# A nanobody against an MbtH-like domain

The target is a bacterial MbtH-like domain-containing protein.

Target sequence: MPFDEQEDTSIYKVVLNHEEQYSIWPLERENPLGWRDAGKSGLKQECLEYIKEVWTDMRPLSLRKHMEAISQQQTEA

Starting nanobody, numbered sequentially along the chain: EVQLVESGGGVVQPGGSLRLSCVASRIISDLLNVAWYRQTPGNQRDWLATILYNIGADYADSVKGRFTVSRDNAKNTVYLQMNSLRPEDTALYYCRDTLLDYWGQGTLVTVSS

The predicted pose of the binder on its target:
Amino acid sequence: MPFDEQEDTSIYKVVLNHEEQYSIWPLERENPLGWRDAGKSGLKQECLEYIKEVWTDMRPLSLRKHMEAISQQQTEA
Amino acid sequence: EVQLVESGGGVVQPGGSLRLSCVASRIISDLLNVAWYRQTPGNQRDWLATILYNIGADYADSVKGRFTVSRDNAKNTVYLQMNSLRPEDTALYYCRDTLLDYWGQGTLVTVSS
Repeated sequence: MPFDEQEDTSIYKVVLNHEEQYSIWPLERENPLGWRDAGKSGLKQECLEYIKEVWTDMRPLSLRKHMEAISQQQTEA
Repeated sequence: EVQLVESGGGVVQPGGSLRLSCVASRIISDLLNVAWYRQTPGNQRDWLATILYNIGADYADSVKGRFTVSRDNAKNTVYLQMNSLRPEDTALYYCRDTLLDYWGQGTLVTVSS
């Protein structure tokens, strides 16, 4: 069954990685390497709506930190 | 074995447009988390854009407003629409499934007058 099937009643969990990126995964399935539970589960749409609320800057965390460091260095001249 | 396949690269004049595609078999991936990168010789891959399913996308400042990422769920395909192309956009473009950590082979885009 395609993931985008509208009548999907499976239970998913929200997962995240070290770059603060989010996704969903089947509740009973082992997480992909490098991904940990984010503490939210439910129907597909419930999990996606949660991610939409919490993941508002989708740039990788390492890039965000790098850009902040460059900005601070440029203002300290 | 190649898990993701990019296509749509080519030669285009400055100011032109191209649409890149990233496709996978659903057996391999549902393409839930896809990111686009580009690379010039001698440099690391630069992150350009990320899309999660059909609910959100974000972009690097260098391409924001010119590039748009989108998804066709029926075709299990993610697109990168590139408008207002500049010579500095010349690069090898990759898609990546960031959930499963799969990369495509890359598709070349050349912007030259």

Every structure here is computed, and every effect on binding is a prediction from how a model judges the interface, not a measurement.

## Around the target's Met58 and Ser23

Consider tryptophan in place of Thr50 and phenylalanine in place of Gly56, which together are predicted to worsen binding greatly. In our template, meaning the best design so far, these CDR2 residues only brush the target near Met58. The new rings lie against the target's Ile51, Lys52, Trp55 and Met58, but the binder shifts, and CDR1 loses its hold on the target's Phe3 and Asp4. The added bulk may not fit the original pose, so we keep the template.

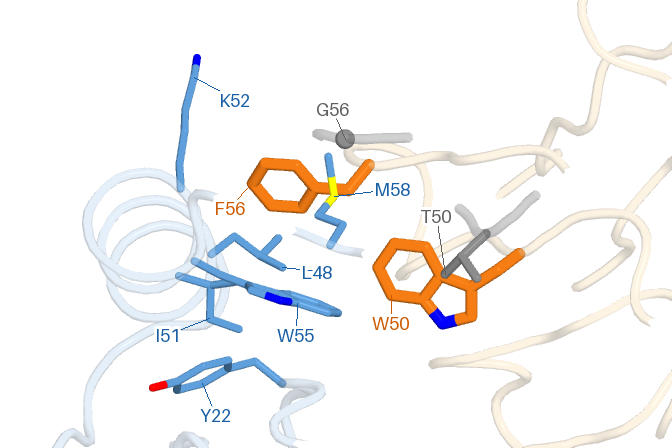
Tryptophan at 50 and phenylalanine at 56 near the target's Ile51, Trp55 and Met58, with old side chains gray, new ones orange and target residues blue. These views use one predicted model apiece and draw its polar contacts as dashes; a bond that most other predictions lack is treated as absent in the text.

With isoleucine in place of Leu99, the modelled complex seems far more loosely bound. Both CDR3 side chains touch the target's Ser23, Trp25, Pro32 and Trp35. The binder's Leu100 leaves the target's Trp25, and its Arg26 loses a salt bridge to the target's Asp4, but the contacts hardly explain so large a drop.

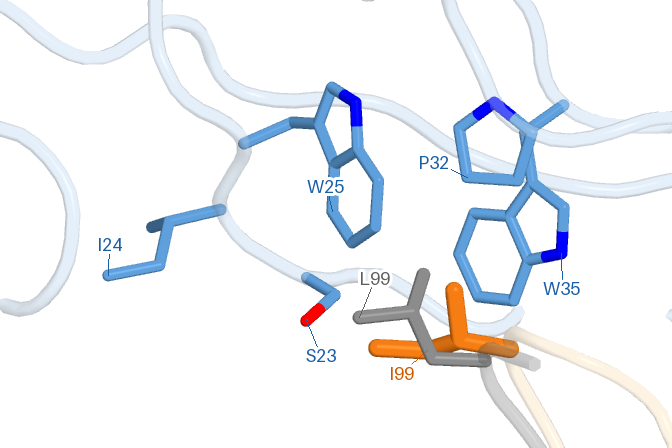
Isoleucine at 99 beside the target's Ser23, Trp25, Pro32 and Trp35.

Computationally, the binder carrying histidine in place of Asn33 binds unfavorably compared with the template. This CDR1 asparagine hydrogen-bonds to the target's Ser23 and Tyr22 backbone. Histidine keeps the backbone bond and reaches the target's Gln21 and Trp55, but loses the serine bond, and the Arg26 salt bridge opens. A compact amide probably suits these polar partners better.

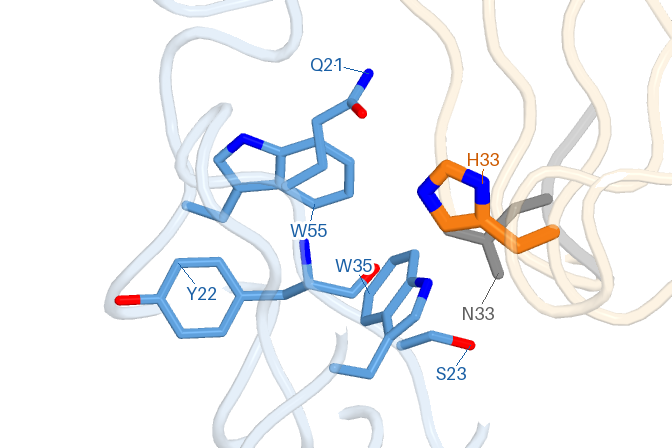
Histidine at 33 among the target's Gln21, Tyr22, Ser23 and Trp55.

## The Phe3 edge and the Trp35 flank

Introduced into the template, glutamate in place of Asp30 produces a predicted loss in binding. Aspartate rests against the target's Phe3, while the longer glutamate pairs with the target's Lys44 instead. The binder's Arg26 also loses its salt bridge, and the new charge pair apparently does not compensate.

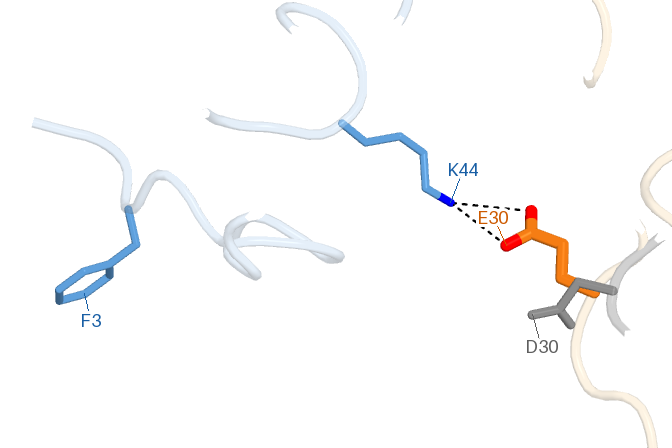
Glutamate at 30 with the target's Phe3 and Lys44.

Now consider asparagine in place of Thr98, which tends to weaken binding in the model. Threonine grazes the target's Gln21 and Trp35, and the variant gains a backbone hydrogen bond to that tryptophan. CDR2 also adds contacts, but CDR1 releases the target's Phe3 and Asp4, perhaps the greater cost.

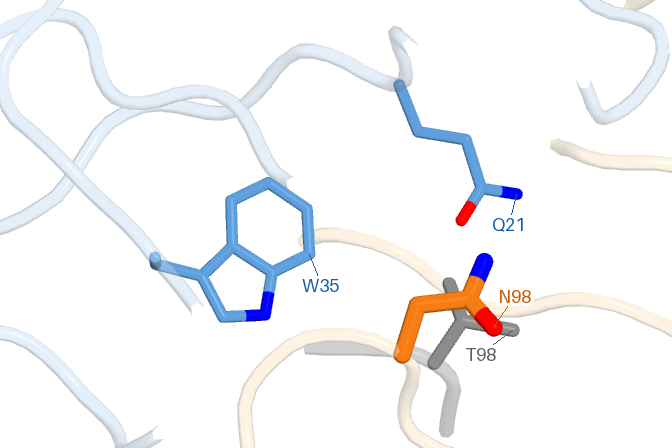
Asparagine at 98 next to the target's Gln21 and Trp35.

With serine in place of Tyr53 and methionine in place of Asp58, the predicted complex seems much looser. The template's tyrosine touches the target's Phe3 and Leu48, and its aspartate hydrogen-bonds to the backbone of the target's Met58. The model cannot place this variant reliably, and either substitution could be responsible.

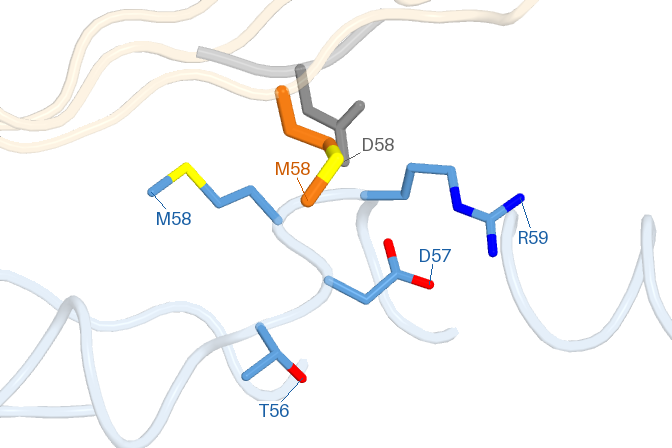
Methionine at binder position 58 beside the target's Asp57, Met58 and Arg59.

Computationally, the binder carrying tyrosine in place of Asp30 binds less well than the template. Like aspartate, tyrosine meets the target's Phe3, but the ring finds no additional partner. The binder's Arg26 again loses its salt bridge, and the contacts offer little further explanation.

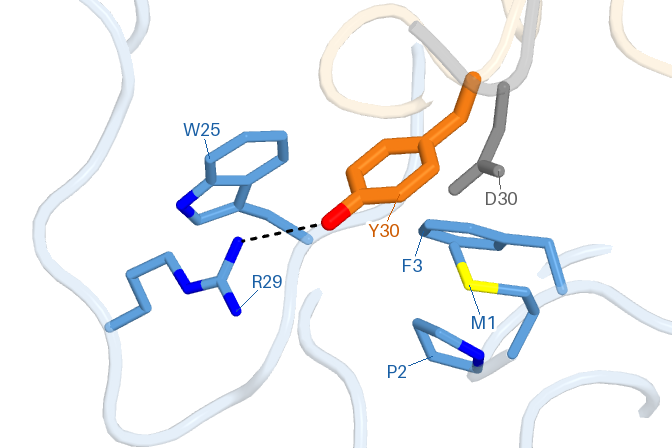
Tyrosine at 30 near the target's Pro2, Phe3 and Trp25.

## The hydrophobic middle and the Trp25 rim

Introduced together, aspartate in place of Leu32 and valine in place of Leu52 produce a large predicted loss in binding. The first leucine touches the target's Phe3, the second its Ile51 and Trp55. No dependable binding pose emerges. A charge beside an aromatic ring and a shortened hydrophobic side chain are both plausible causes.

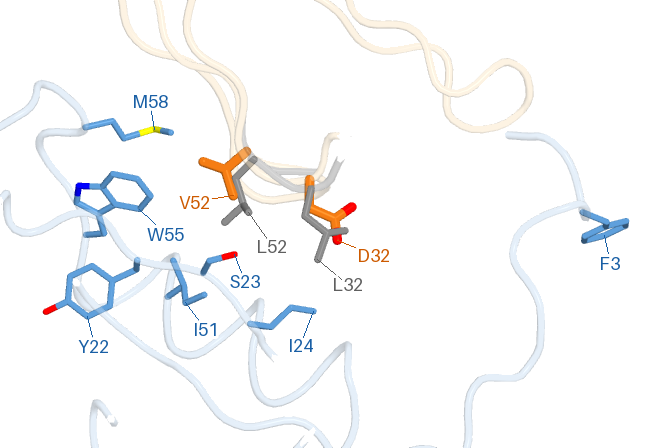
Aspartate at 32 and valine at 52 with the target's Phe3, Ile51 and Trp55.

Consider asparagine in place of Thr50 and isoleucine in place of Thr98, which together are predicted to improve binding. Both threonines sit almost out of reach. Now Asn50 meets the target's Met58, and Ile98 lies against its Gln21 and Trp35. Modest side chains may be filling gaps, though we cannot divide the credit.

The gain comes even though the binder's Asn33 loses its bond to the target's Ser23, Tyr53 leaves the target's Phe3, and the Arg26 salt bridge breaks. That bridge is evidently dispensable, so be careful about blaming earlier results on it. This variant becomes the template.

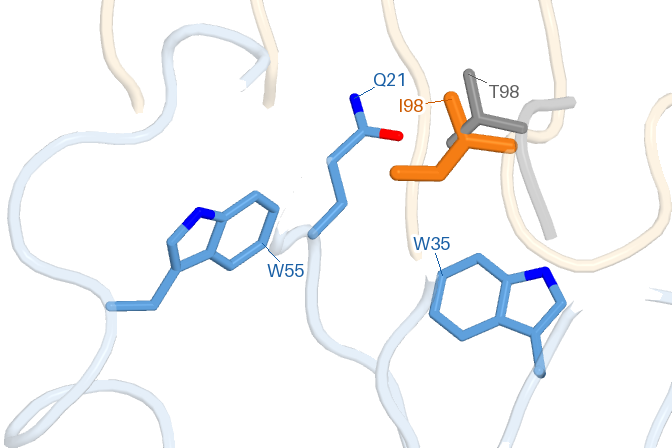
Isoleucine at 98 with the target's Gln21, Trp35 and Trp55.

With methionine in place of Gly56 and lysine in place of Leu99, the complex seems far more weakly bound in the prediction. Glycine lies just short of the target's Met58, while leucine sits among its Trp25, Pro32 and Trp35. The variant's position is uncertain. Crowding at 56 or a partly buried charge at 99 could account for that.

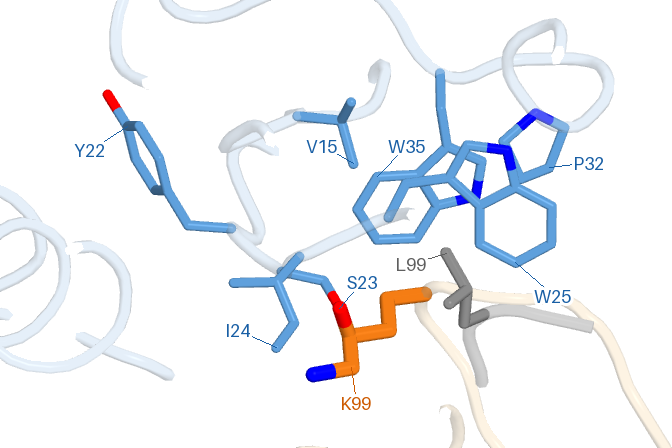
Lysine at 99 among the target's Ser23, Trp25, Pro32 and Trp35.

Computationally, the binder carrying aspartate in place of Asn50 and serine in place of Tyr59 binds far less favorably than the template. Asparagine touches the target's Met58, and tyrosine only skims its Arg59. Again the model settles on no trustworthy arrangement. A charge beside methionine may be costly, or the tyrosine may support the binder's own structure.

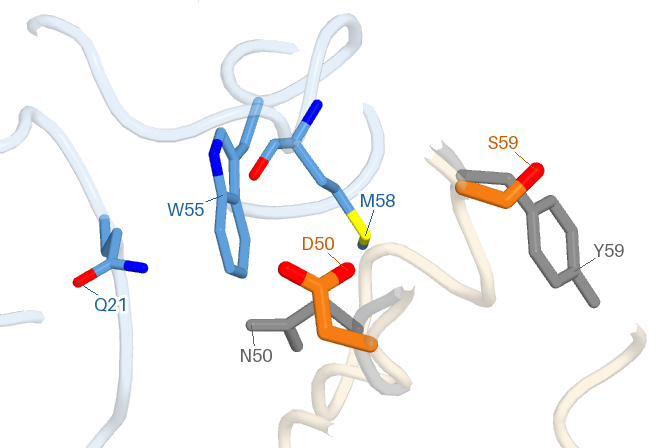
Aspartate at 50 and serine at 59, laid onto the template's pose, with the target's Gln21, Trp55 and Met58.

Introduced into the template, isoleucine in place of Leu100 produces a loss in predicted binding. Leucine leans on the target's Trp25, whereas isoleucine keeps no consistent contact. The two are isomers, so shape probably matters here: leucine branches farther from the backbone.

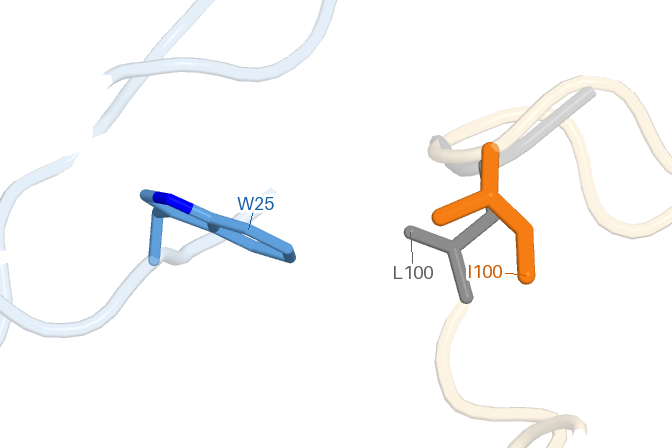
Isoleucine at 100 near the target's Trp25.

## The Leu48 helix and the Ser23 strand

Consider methionine in place of Asn33 and tryptophan in place of Ile55, which tend to worsen modelled binding sharply. Methionine still touches the target's Trp55 but gives up the hydrogen bond to its Tyr22 backbone. The new tryptophan meets the target's Leu48 and Lys52, just as isoleucine does. The binder's Asn50 and Leu100 also lose their contacts. The missing bond is a reasonable suspect, though the pairing leaves this open.

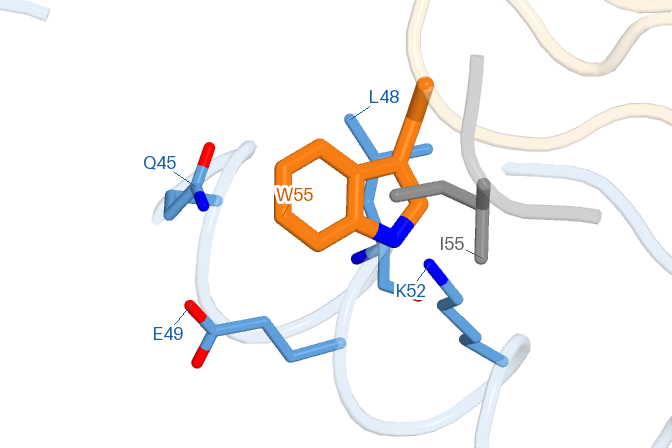
Tryptophan at binder position 55 beside the target's Leu48 and Lys52.

With tyrosine in place of Asn33 and glutamate in place of Ile55, the computed complex seems much more loosely bound. The model offers no reliable pose from which to read contacts. A large ring replaces the amide that bonds to the target's Tyr22, and a charge replaces the hydrophobic partner of its Leu48. Either might be disruptive.

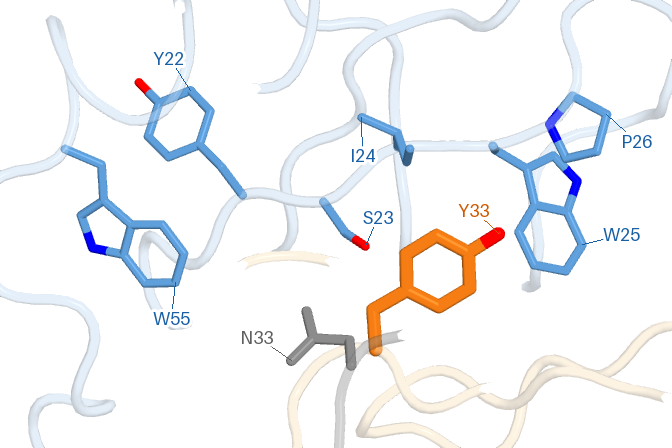
Tyrosine at 33 near the target's Tyr22, Ser23 and Trp55.

Computationally, the binder carrying valine in place of Leu32 and glycine in place of Tyr53 compares very unfavorably with the template. Valine preserves leucine's contact with the target's Ile24. Glycine loses even tyrosine's light touch on the target's Leu48, and the binder moves. The ring may help seat CDR2, although valine could share the blame.

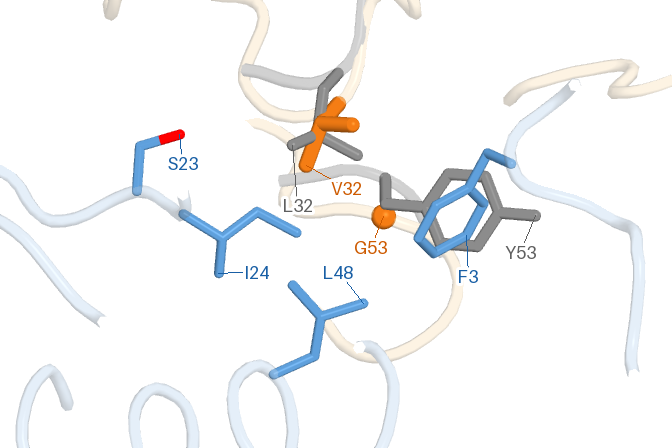
Valine at 32 and glycine at 53 with the target's Phe3, Ile24 and Leu48.

Introduced into the template, threonine in place of Leu99 produces a predicted gain in binding. Threonine gives up leucine's side-chain contacts with the target's Pro32 and Trp35, but stays against Ser23 and Trp25 and keeps the backbone bond to Trp35. It adds a hydrogen bond to that serine, and the binder's Asn33 regains its own. Isoleucine has the same branching without a hydroxyl, which suggests that small size and hydrogen bonding make the difference. We carry Thr99 forward.

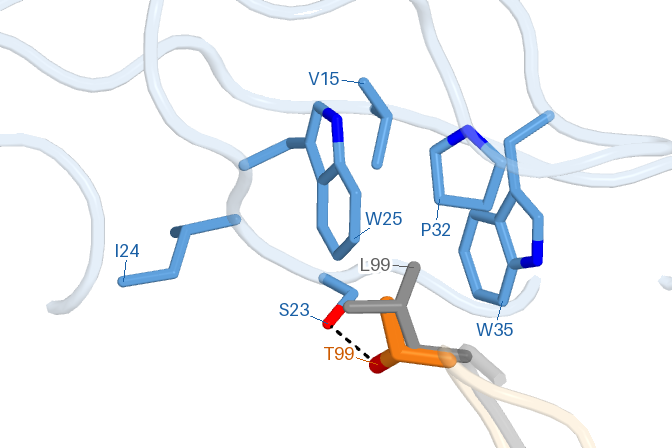
Threonine at 99 with the target's Ser23, Trp25, Pro32 and Trp35.

Consider methionine in place of Leu52 and tryptophan in place of Tyr53, which together tend to improve binding in the model. Both old residues touch the target's Leu48. Methionine keeps leucine's contact with the target's Ile51 and reaches its Trp55, while the new tryptophan meets its Phe3. The binder's Ile55 also gains the target's Ile51. A flexible chain and a broader ring may fit this hydrophobic surface better, and the pair joins the template.

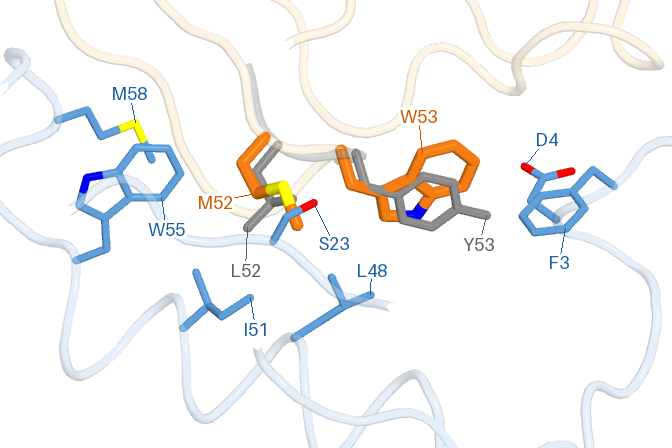
Methionine at 52 and tryptophan at 53 among the target's Phe3, Leu48, Ile51 and Trp55.

With glutamate in place of Thr99, the predicted complex seems far more loosely bound. Glutamate still hydrogen-bonds to the target's Ser23 but loses its Trp25. The binder shifts, and its Trp53 leaves the target's Phe3. A hydrogen bond is apparently not enough when it comes on a long, charged side chain.

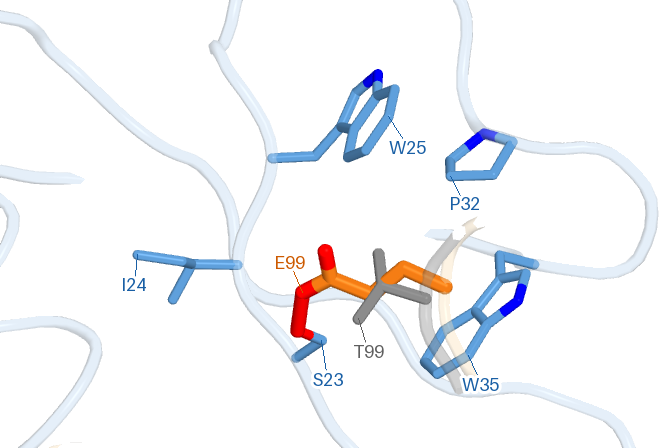
Glutamate at 99 beside the target's Ser23 and Trp25.

Computationally, the binder carrying glutamate in place of Trp53 and asparagine in place of Asp58 binds much less favorably than the template. Glutamate trades the target's Phe3 for a salt bridge with its Lys44. Asparagine removes a like-charge encounter with the target's Asp57, but loses the hydrogen bond to its Met58 backbone. The tidier electrostatics seem not to repay the lost contacts.

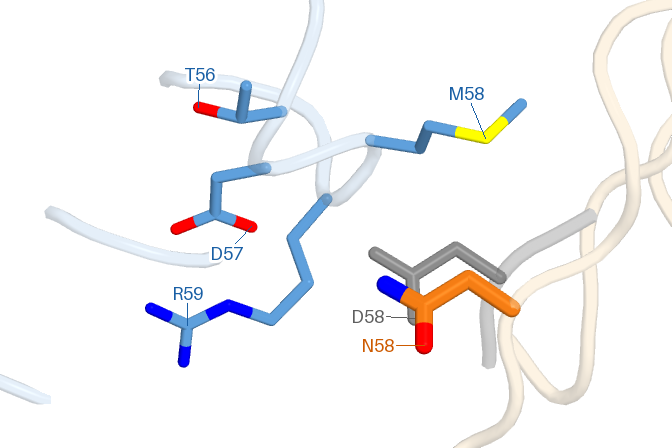
Asparagine at binder position 58 beside the target's Asp57 and Met58.

## What the target wants

The best design overall carries Asn50, Met52, Trp53, Ile98 and Thr99. Its interface is confidently modelled, and it is predicted to bind far better than the starting nanobody.

Final sequence: EVQLVESGGGVVQPGGSLRLSCVASRIISDLLNVAWYRQTPGNQRDWLANIMWNIGADYADSVKGRFTVSRDNAKNTVYLQMNSLRPEDTALYYCRDITLDYWGQGTLVTVSS

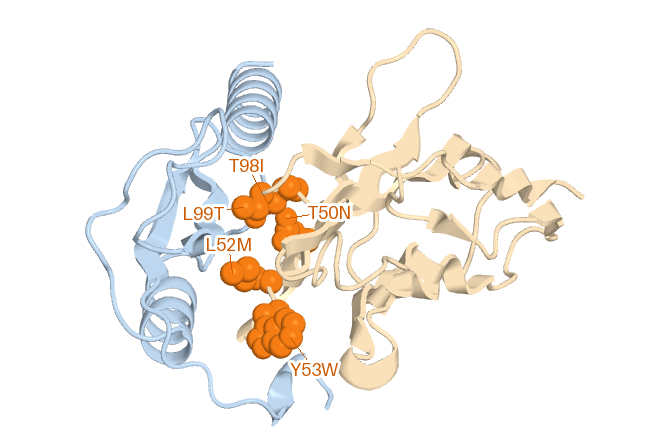
The final complex, with the target pale blue, the binder pale orange and the changed side chains as orange spheres.

The predictions favor small, neutral hydrogen-bonding partners for the target's Tyr22 backbone and Ser23, supplied by the binder's Asn33 and Thr99. Around them, they favor well-fitted hydrophobic residues: Ile98 against the target's Trp35, Leu100 against its Trp25, and Met52 and Ile55 along its Ile51 helix. The target's Phe3 is covered by the binder's Asp30, Leu32 and an aromatic ring at 53. The target's Met58 is held by framework Trp47, a modest neutral Asn50 and the backbone bond from Asp58, although many of these preferences rest on paired edits.

The predictions disfavor larger residues at binder positions 33 and 56, loss of the ring at 53, isoleucine at 99 or 100, and new charges on hydrophobic surfaces. Nor do they reward reaching for the target's Lys44 at the expense of its Phe3.